The binder covers a surface of its target, a bacterial DUF6036 domain-containing protein, where helices and loops present nonpolar patches alongside charged side chains. It is a minibinder of 69 residues that meets this surface with two helices.

Target sequence: MPLRELKHPHQVEDWLIELSQQLTQPARLILIGSGALLWHAFQRGITVPLPENSMDVDPITDSDEVARLCYDALIGSEFEQKHGWHVNLMPELALREFPSGWENRAGRKNYGKLEVTVPSPADLMVPKRKRDEPRDRAHGAWAESVGLLT

Starting binder sequence: MTKAEKLQAVREAKIALGKVVLESEAEVEERFGNDPVLYKANKRKVQVKKFFGMLALNSIERQVRREAN

Computed backbone of the complex, before any changes:
């Protein structure tokens, strides 16, 4: 099974809906990385898939319940075998890569008990431009071409 | 090792790290589950160590992907 199957904007939205349906307690989640770009694309009705497919979704959470559900989808899991991508739970310290004020520019959406915050597309590109690997450049070009960076 | 074998070894290391993190978080809950302050602090420590471990493995993966076959 291919391990780079995360490319369609609906995949991230579908996962967040499914995750929210499993919650028993209110929870917060911050979504970063290429999955966060796919989230923004979905909210804008963009269906063009990400070039250079991604391997994972990168959530940050202070909820134990969400964290346990994310660990059910970690690398090597049955979830990854079925979907071809996995969940890579990230610590809060990963947020230090974003410019100050990113919270005020972020997108927000509630999925039942789950409150999702997603840094703006421009802020998401800051760590990608610093890394400047071929996949980062491809994701930036895609984001610009579909109108996420305007 | 070939490039493909190196990439597979890195993937296996990431899987092993995930398993150790899961077990470590279970230990934190067992030891500190009744003390919210200590529980949160120790759970964060495990997650920070996972982050740096994963960062190092991702860096190695990128280096291997740059290699000629």
């Amino acid at each position: 099974m291919p391990l780079r199957e995360l490319k369609h904007p609906h995949q991230v939205e579908d996962w967040l809906i499914e995750l929210s349906q499993q919650l028993t307690q209110p929870a917060r989640l911050i979504l970063i990385g290429s999955g966060a770009l796919l989230w923004h694309a979905f909210q804008r009705g963009i269906t063009v898939p990400l070039p250079e497919n991604s391997m994972d979704v990168d959530p940050i959470t202070d909820s134990d319940e969400v964290a346990r559900l994310c660990y059910d989808a970690l690398i090597g899991s049955e979830f990854e075998q079925k979907h071809g991508w996995h969940v890579n739970l990230m610590p809060e310290l990963a947020l230090r890569e974003f410019p100050s004020g990113w919270e005020n520019r972020a997108g927000r959406k509630n999925y039942g008990k789950l409150e999702v915050t997603v840094p703006s597309p421009a802020d998401l590109m800051v760590p990608k431009r610093k890394r400047d690997e071929p996949r980062d450049r491809a994701h930036g070009a895609w984001a610009e071409s579909v109108g996420l960076l305007t | 090792m070939t490039k493909a074998e190196k990439l597979q070894a890195v993937r296996e290391a990431k899987i092993a790290l995930g398993k150790v993190v899961l077990e470590s978080e279970a230990e934190v809950e067992e030891r500190f589950g009744n003390d919210p302050v200590l529980y949160k602090a120790n759970k964060r420590k495990v997650q920070v160590k996972k982050f740096f471990g994963m960062l190092a493995l991702n860096s190695i993966e990128r280096q291997v992907r740059r290699e000629a076959n």

At the outset, the binder's first helix lies against target Y71, I75 and G76, while its second covers target M90, P91 and L93. Salt bridges reach target D64, E80 and E133. All structures and binding outcomes described here come from computational prediction, and none is measured. Each variant is made from, and compared with, the best design so far, called the reference.

## Positions 18 and 23

Carrying G to S at position 18 and E to A at position 23, the binder is predicted to attach more firmly. Both swaps lie in the first helix. G18 grazes target L74, and S18 also brushes I75, while position 23 has no lasting contact in either form. Nearby, binder L22 gains target L74 and binder V21 loses target Y71. Serine and alanine may favor a better-seated helix, but their effects cannot be separated. This variant becomes the reference.

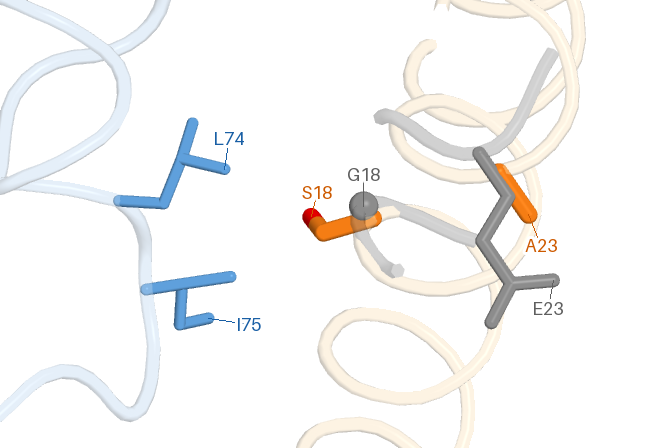
G to S at position 18 and E to A at position 23, with old side chains gray, new ones orange, and target L74 and I75 blue. In every panel, a dashed line is a polar contact in that particular model; a bond that most other predictions lack is treated as absent in the text.

## Positions 11 and 39

With R to V at position 11 and Y to N at position 39, predicted affinity comes out far behind the reference. Binder R11 touches target L3 and forms a salt bridge with E80, while Y39, on the second helix, rests against target D64 and hydrogen-bonds to it. The variant cannot be placed reliably, so lost charge and reach are only plausible causes.

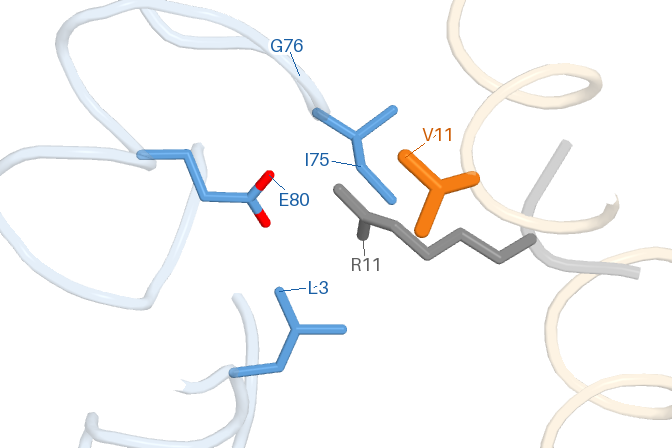
R to V at position 11, with target L3, I75, G76 and E80.

## Positions 11 and 66

For R to P at position 11 and R to M at position 66, predicted binding is about steady. The arginines' salt bridges to target E80 and E133 disappear, and neither replacement finds a stable partner. The binder sits differently, however, so these bridges may still matter in the original arrangement. The reference is unchanged.

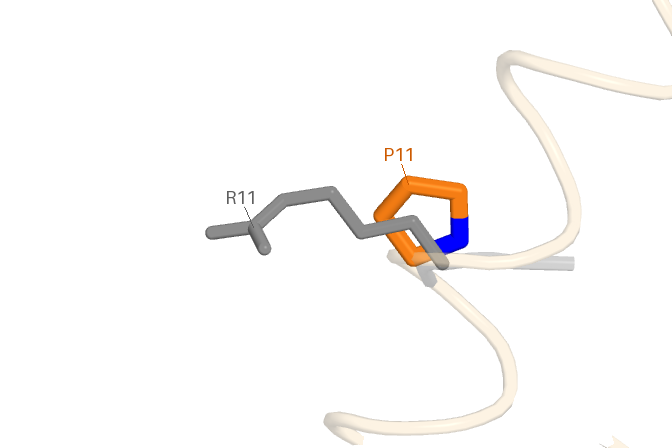
R to P at position 11, with the old binder superimposed on the new pose.

## Positions 48 and 51

Once V to T at position 48 and F to L at position 51 are introduced, the design is expected to become a far weaker binder. In the reference's second helix, F51 lies across target M90, P91 and L93, and V48 just reaches P91. No dependable bound structure emerges, but a smaller side chain and a more polar neighbor probably cover this nonpolar patch poorly. Both swaps are dropped.

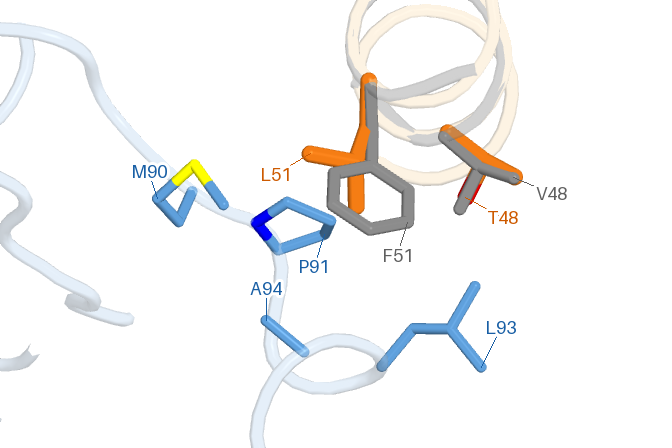
F to L at position 51 and V to T at position 48, overlaid on the earlier pose, with target M90, P91, L93 and A94.

## Positions 39 and 43

Here Y to W at position 39 and K to Y at position 43 lower predicted binding sharply. Both original residues engage target D64, Y39 by a hydrogen bond and K43 by a salt bridge. The variant's placement is uncertain, although bulkier, uncharged rings seem ill suited to this carboxylate. The reference stands.

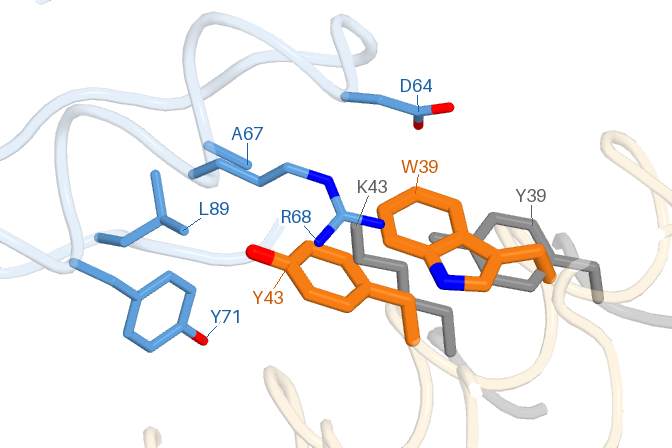
K to Y at position 43 and Y to W at position 39, with target D64, R68 and Y71 among the residues drawn.

## Positions 21 and 65

Carrying V to F at position 21 and R to E at position 65, the binder is predicted to attach far more firmly. V21 has no lasting contact, whereas the larger F21 reaches target Y71 and L74. Binder R65 sits near the likewise positive target R4, whereas E65 forms salt bridges with R4 and R135.

Elsewhere, binder E29 gains a bridge to target R68, binder R62 loses its bridge to target E133, and binder R44 approaches the positive target R96. Both the added nonpolar contact and the switch from repulsion to attraction probably contribute. This variant becomes the reference.

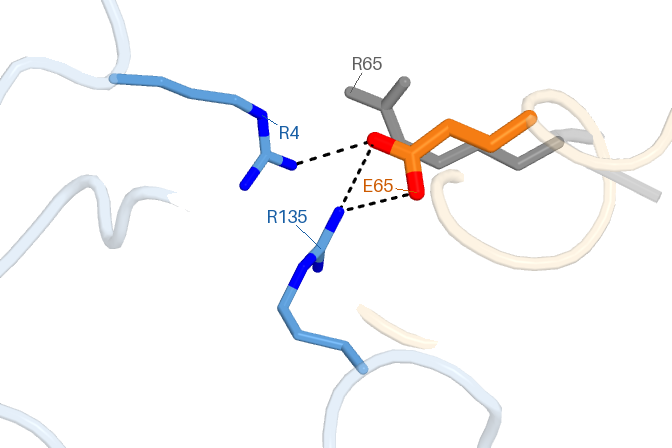
R to E at position 65, with target R4 and R135.

## Positions 21 and 44

With F to L at position 21 and R to M at position 44, computed affinity comes out behind the reference. L21 does not maintain the ring's contacts with target Y71 and L74. M44 removes a positive charge near target R96 but gains no partner. The lost packing apparently outweighs any electrostatic relief, and neither swap is kept.

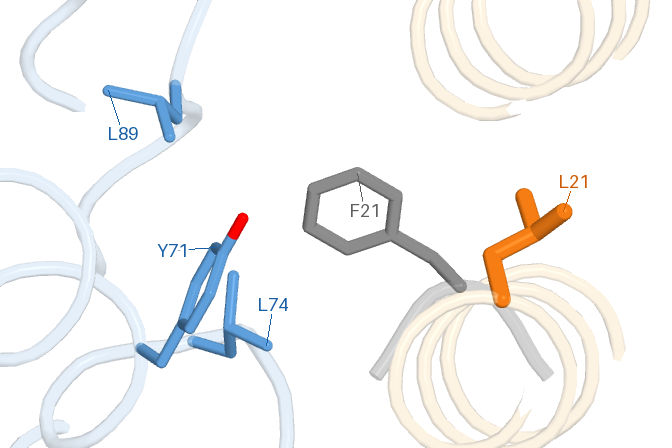
F to L at position 21, with target Y71, L74 and L89.

## Positions 11 and 65

For R to P at position 11 and E to G at position 65, predicted binding is lower. Position 11 gives up target L3 and E80, position 65 gives up target R4 and R135, and the binder settles in another arrangement. Proline and glycine also tend to destabilize helices, which may add to the cost. The reference stays.

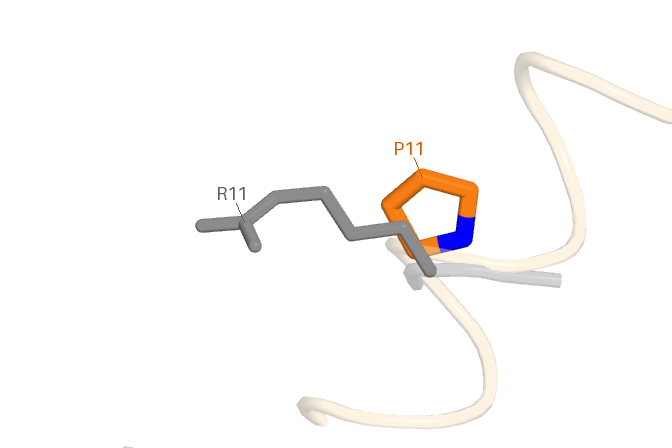
R to P at position 11, with the previous binder aligned to the new pose.

## Positions 14 and 22

Once K to I at position 14 and L to M at position 22 are introduced, the design is modelled as a far weaker binder. In the reference, K14 leans on target I75, and L22 on target Y71 and L74. I14 makes no stable contact, while M22 meets target P91, L93 and A94 in a rearranged complex. The first helix thus appears to lose its usual seat, and the variant is set aside.

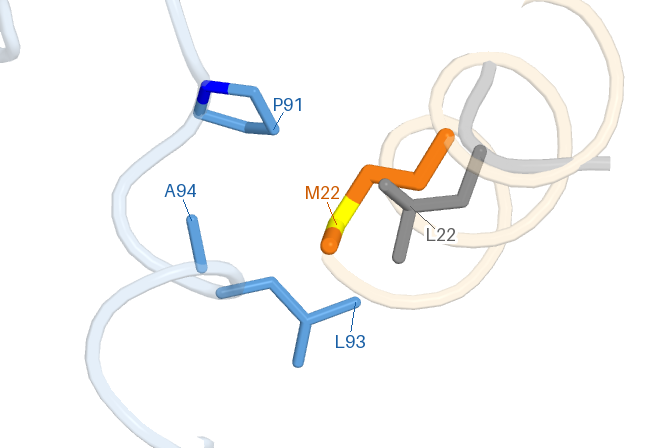
L to M at position 22, with the old binder overlaid on the new pose beside target P91, L93 and A94.

## Positions 14 and 62

Here K to R at position 14 and R to I at position 62 keep predicted binding roughly steady. R14 preserves the contact with target I75, as suits another long, positive side chain. I62 still touches target E133 but leaves R131, shedding both packing and a like-charge approach, which may offset each other. Binder R44 also moves away from target R96. Neither swap is carried forward.

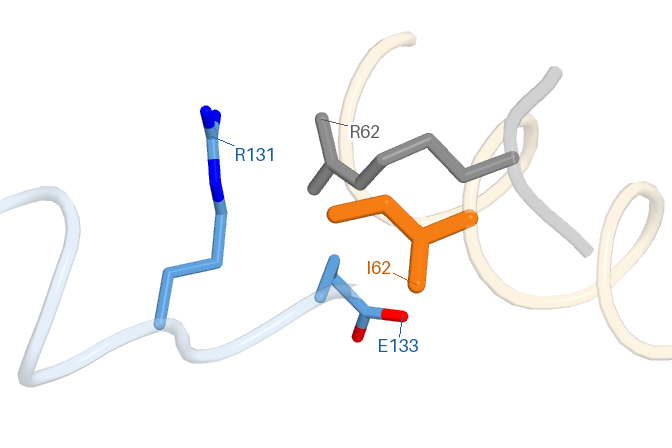
R to I at position 62, with target R131 and E133.

## Positions 11 and 65 revisited

With R to M at position 11 and E to Y at position 65, predicted affinity falls far behind the reference. Both replacements are sizeable but neutral, so they cannot reproduce the salt bridges from binder R11 to target E80, or from binder E65 to target R4 and R135. Bulk seems a poor substitute for charge, though no reliable structure is available to confirm this.

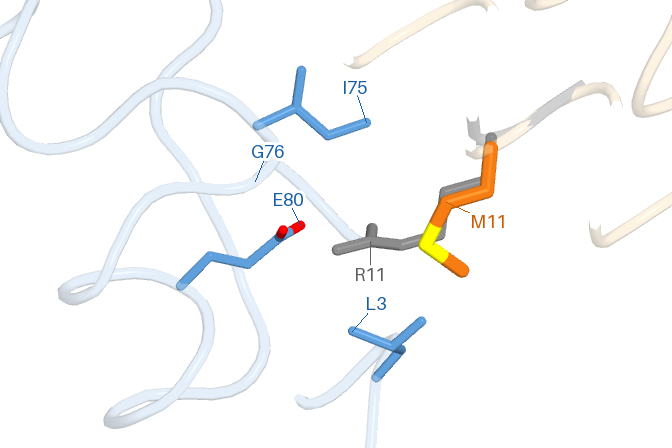
R to M at position 11, overlaid on the earlier pose, with target L3, I75, G76 and E80.

## Positions 22 and 29

For L to R at position 22 and E to I at position 29, computed binding is much lower. Where L22 rests on target Y71 and L74, R22 only skims Y71 and D72, and I29 loses the bridge to target R68. Binder R11 gains target I75, but F21 leaves target Y71 and L74, and binder K50 loses its hydrogen bond to target N88. A charge on this nonpolar patch may unsettle the wider interface. Both swaps are discarded.

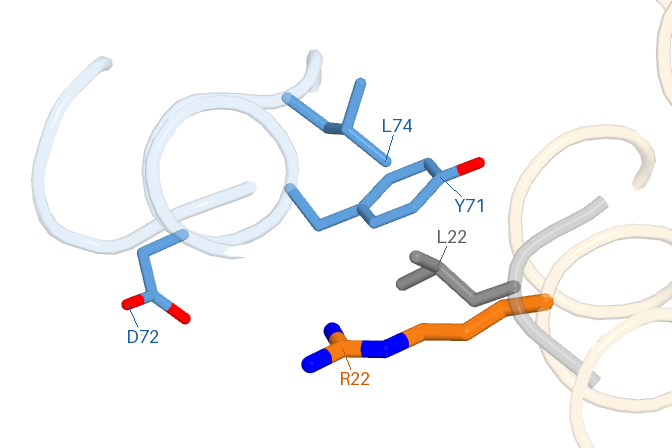
L to R at position 22, with target Y71, D72 and L74.

## Positions 22 and 65

Once L to E at position 22 and E to H at position 65 are introduced, the design is expected to bind far more weakly. E22 merely brushes target Y71, and H65 trades the bridges to target R4 and R135 for a glancing contact with R4. Binder F21 loses target L74, and binder K50 loses its hydrogen bonds to target N88 and the L89 backbone, although binder R62 regains its bridge to target E133. Neither charge seems to suit position 22, but each comes with a swap that removes salt bridging. The reference holds.

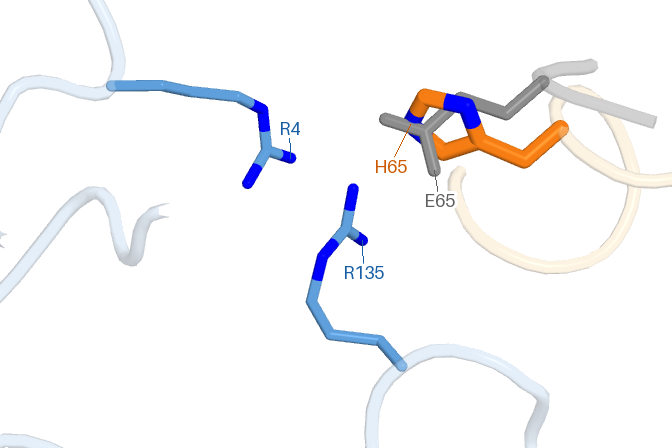
E to H at position 65, with target R4 and R135.

## Positions 11 and 66 revisited

Here R to I at position 11 and R to Y at position 66 greatly lower predicted binding. The charges that pair with target E80 and E133 are gone, and the variant has no trustworthy placement. Lost charge cannot be the whole explanation, since proline and methionine at these positions come out even, perhaps because that variant finds another arrangement. The arginines stay.

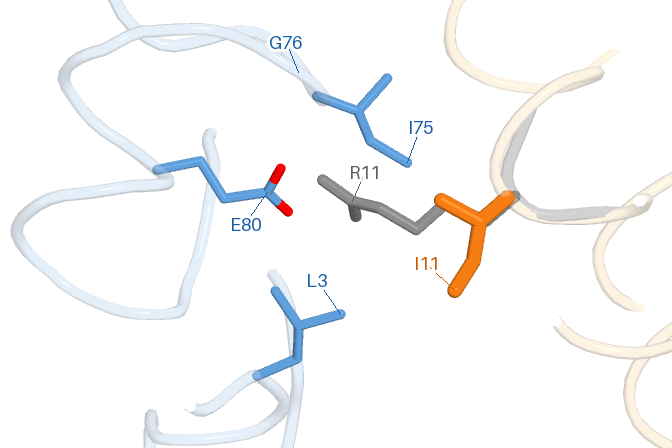
R to I at position 11, overlaid on the earlier pose, with target L3, I75, G76 and E80.

## Positions 25 and 49

Carrying E to I at position 25 and K to A at position 49, the binder is predicted to attach more firmly. I25 gives up the glutamate's hydrogen bond to target Y71 but still lies against that residue, and binder R11 gains target I75. Position 49 has no lasting contact before or after. A nonpolar neighbor may suit the tyrosine ring better than a partly buried charge, and alanine may support the second helix. This variant becomes the reference.

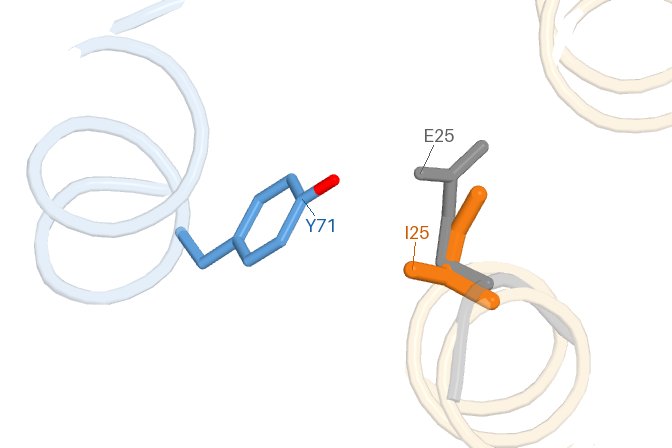
E to I at position 25, with target Y71.

## Positions 21 and 61

With F to I at position 21 and E to R at position 61, modelled affinity comes out far behind the reference. Like leucine before it, I21 fails to hold target Y71 and L74. Binder E61 lightly touches target R4 and M55, whereas R61 rests on M55 and brings a positive charge near target R135. Lost ring contacts and new repulsion plausibly combine.

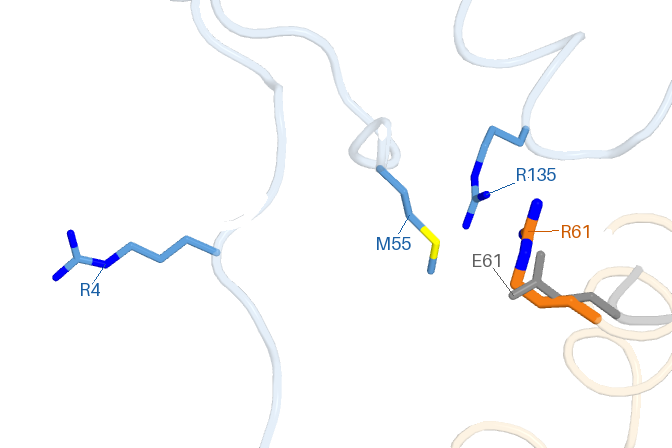
E to R at position 61, with target R4, M55 and R135.

## Positions 30 and 47

For E to K at position 30 and Q to L at position 47, predicted binding is higher. Q47 hardly reaches target P91, but L47 settles against L89, M90 and P91, and binder V48 now rests on P91 too. Position 30 has no stable contact in either form. Fuller nonpolar coverage is the likelier explanation, although the leucine is not tested alone. Both swaps enter the reference.

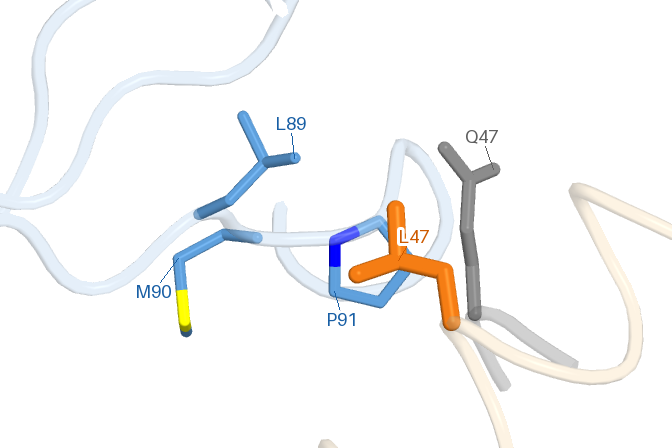
Q to L at position 47, with target L89, M90 and P91.

## Positions 15 and 18

Once I to V at position 15 and S to T at position 18 are introduced, the design is predicted to bind neither appreciably more tightly nor more weakly. V15 retains target I75 and G76, and T18 turns a light touch on target L74 and I75 into closer packing. Losing a methyl group at one site may balance gaining one at the other. The reference is unchanged.

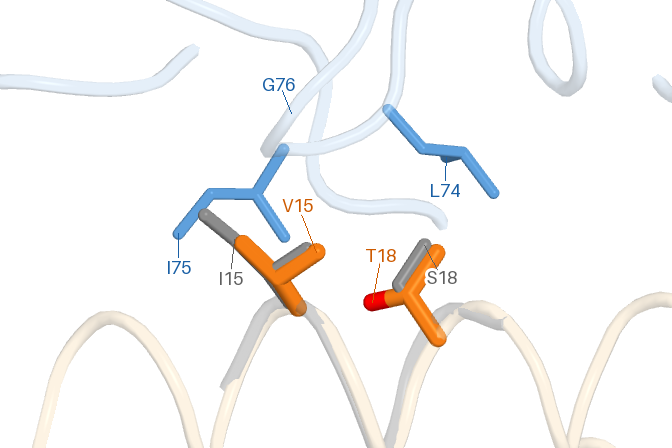
I to V at position 15 and S to T at position 18, with target L74, I75 and G76.

## The resulting design

The best design overall is the reference established by the swaps at positions 30 and 47. It carries S18, F21, A23, I25, K30, L47, A49 and E65, and is predicted to bind far better than the start, with a confidently modelled interface.

Final binder sequence: MTKAEKLQAVREAKIALSKVFLASIAEVEKRFGNDPVLYKANKRKVLVAKFFGMLALNSIERQVEREAN

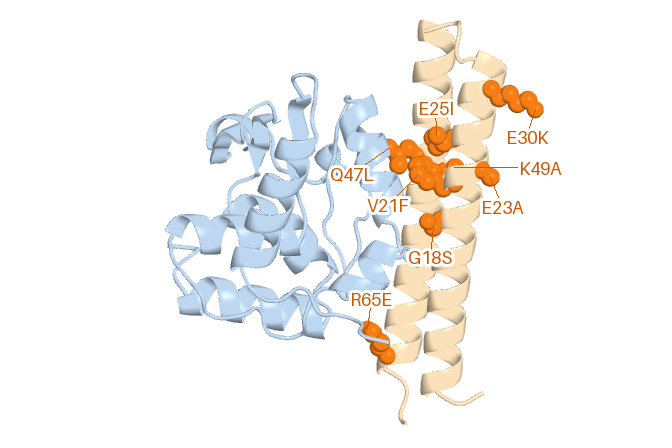
The final complex, with the target pale blue, the binder pale orange, and side chains that differ from the start as orange spheres.

The predictions favor nonpolar coverage by both helices. On the first, an aromatic ring at position 21, leucine at 22 and isoleucine at 25 cover the patch formed by target Y71 and L74, while binder K14 and I15 meet target I75 and tolerate conservative swaps. On the second, L47, V48, F51 and F52 cover the target stretch from L89 to A94.

Around these patches, the predictions favor complementary polar groups. Binder R11 pairs with target E80, binder E29 with target R68, and binder E65 with target R4 and R135. Binder Y39 and K43 share target D64, binder R62 and R66 share target E133, and binder K50 hydrogen-bonds to target N88 and the L89 backbone.

Because the swaps come in pairs, preferences at single positions remain inferences. Within that limit, the predictions argue against smaller aliphatic residues at binder positions 21 and 51, a charge at 22, positive side chains facing target R4 and R135, and removal of the partners of target D64 and E80.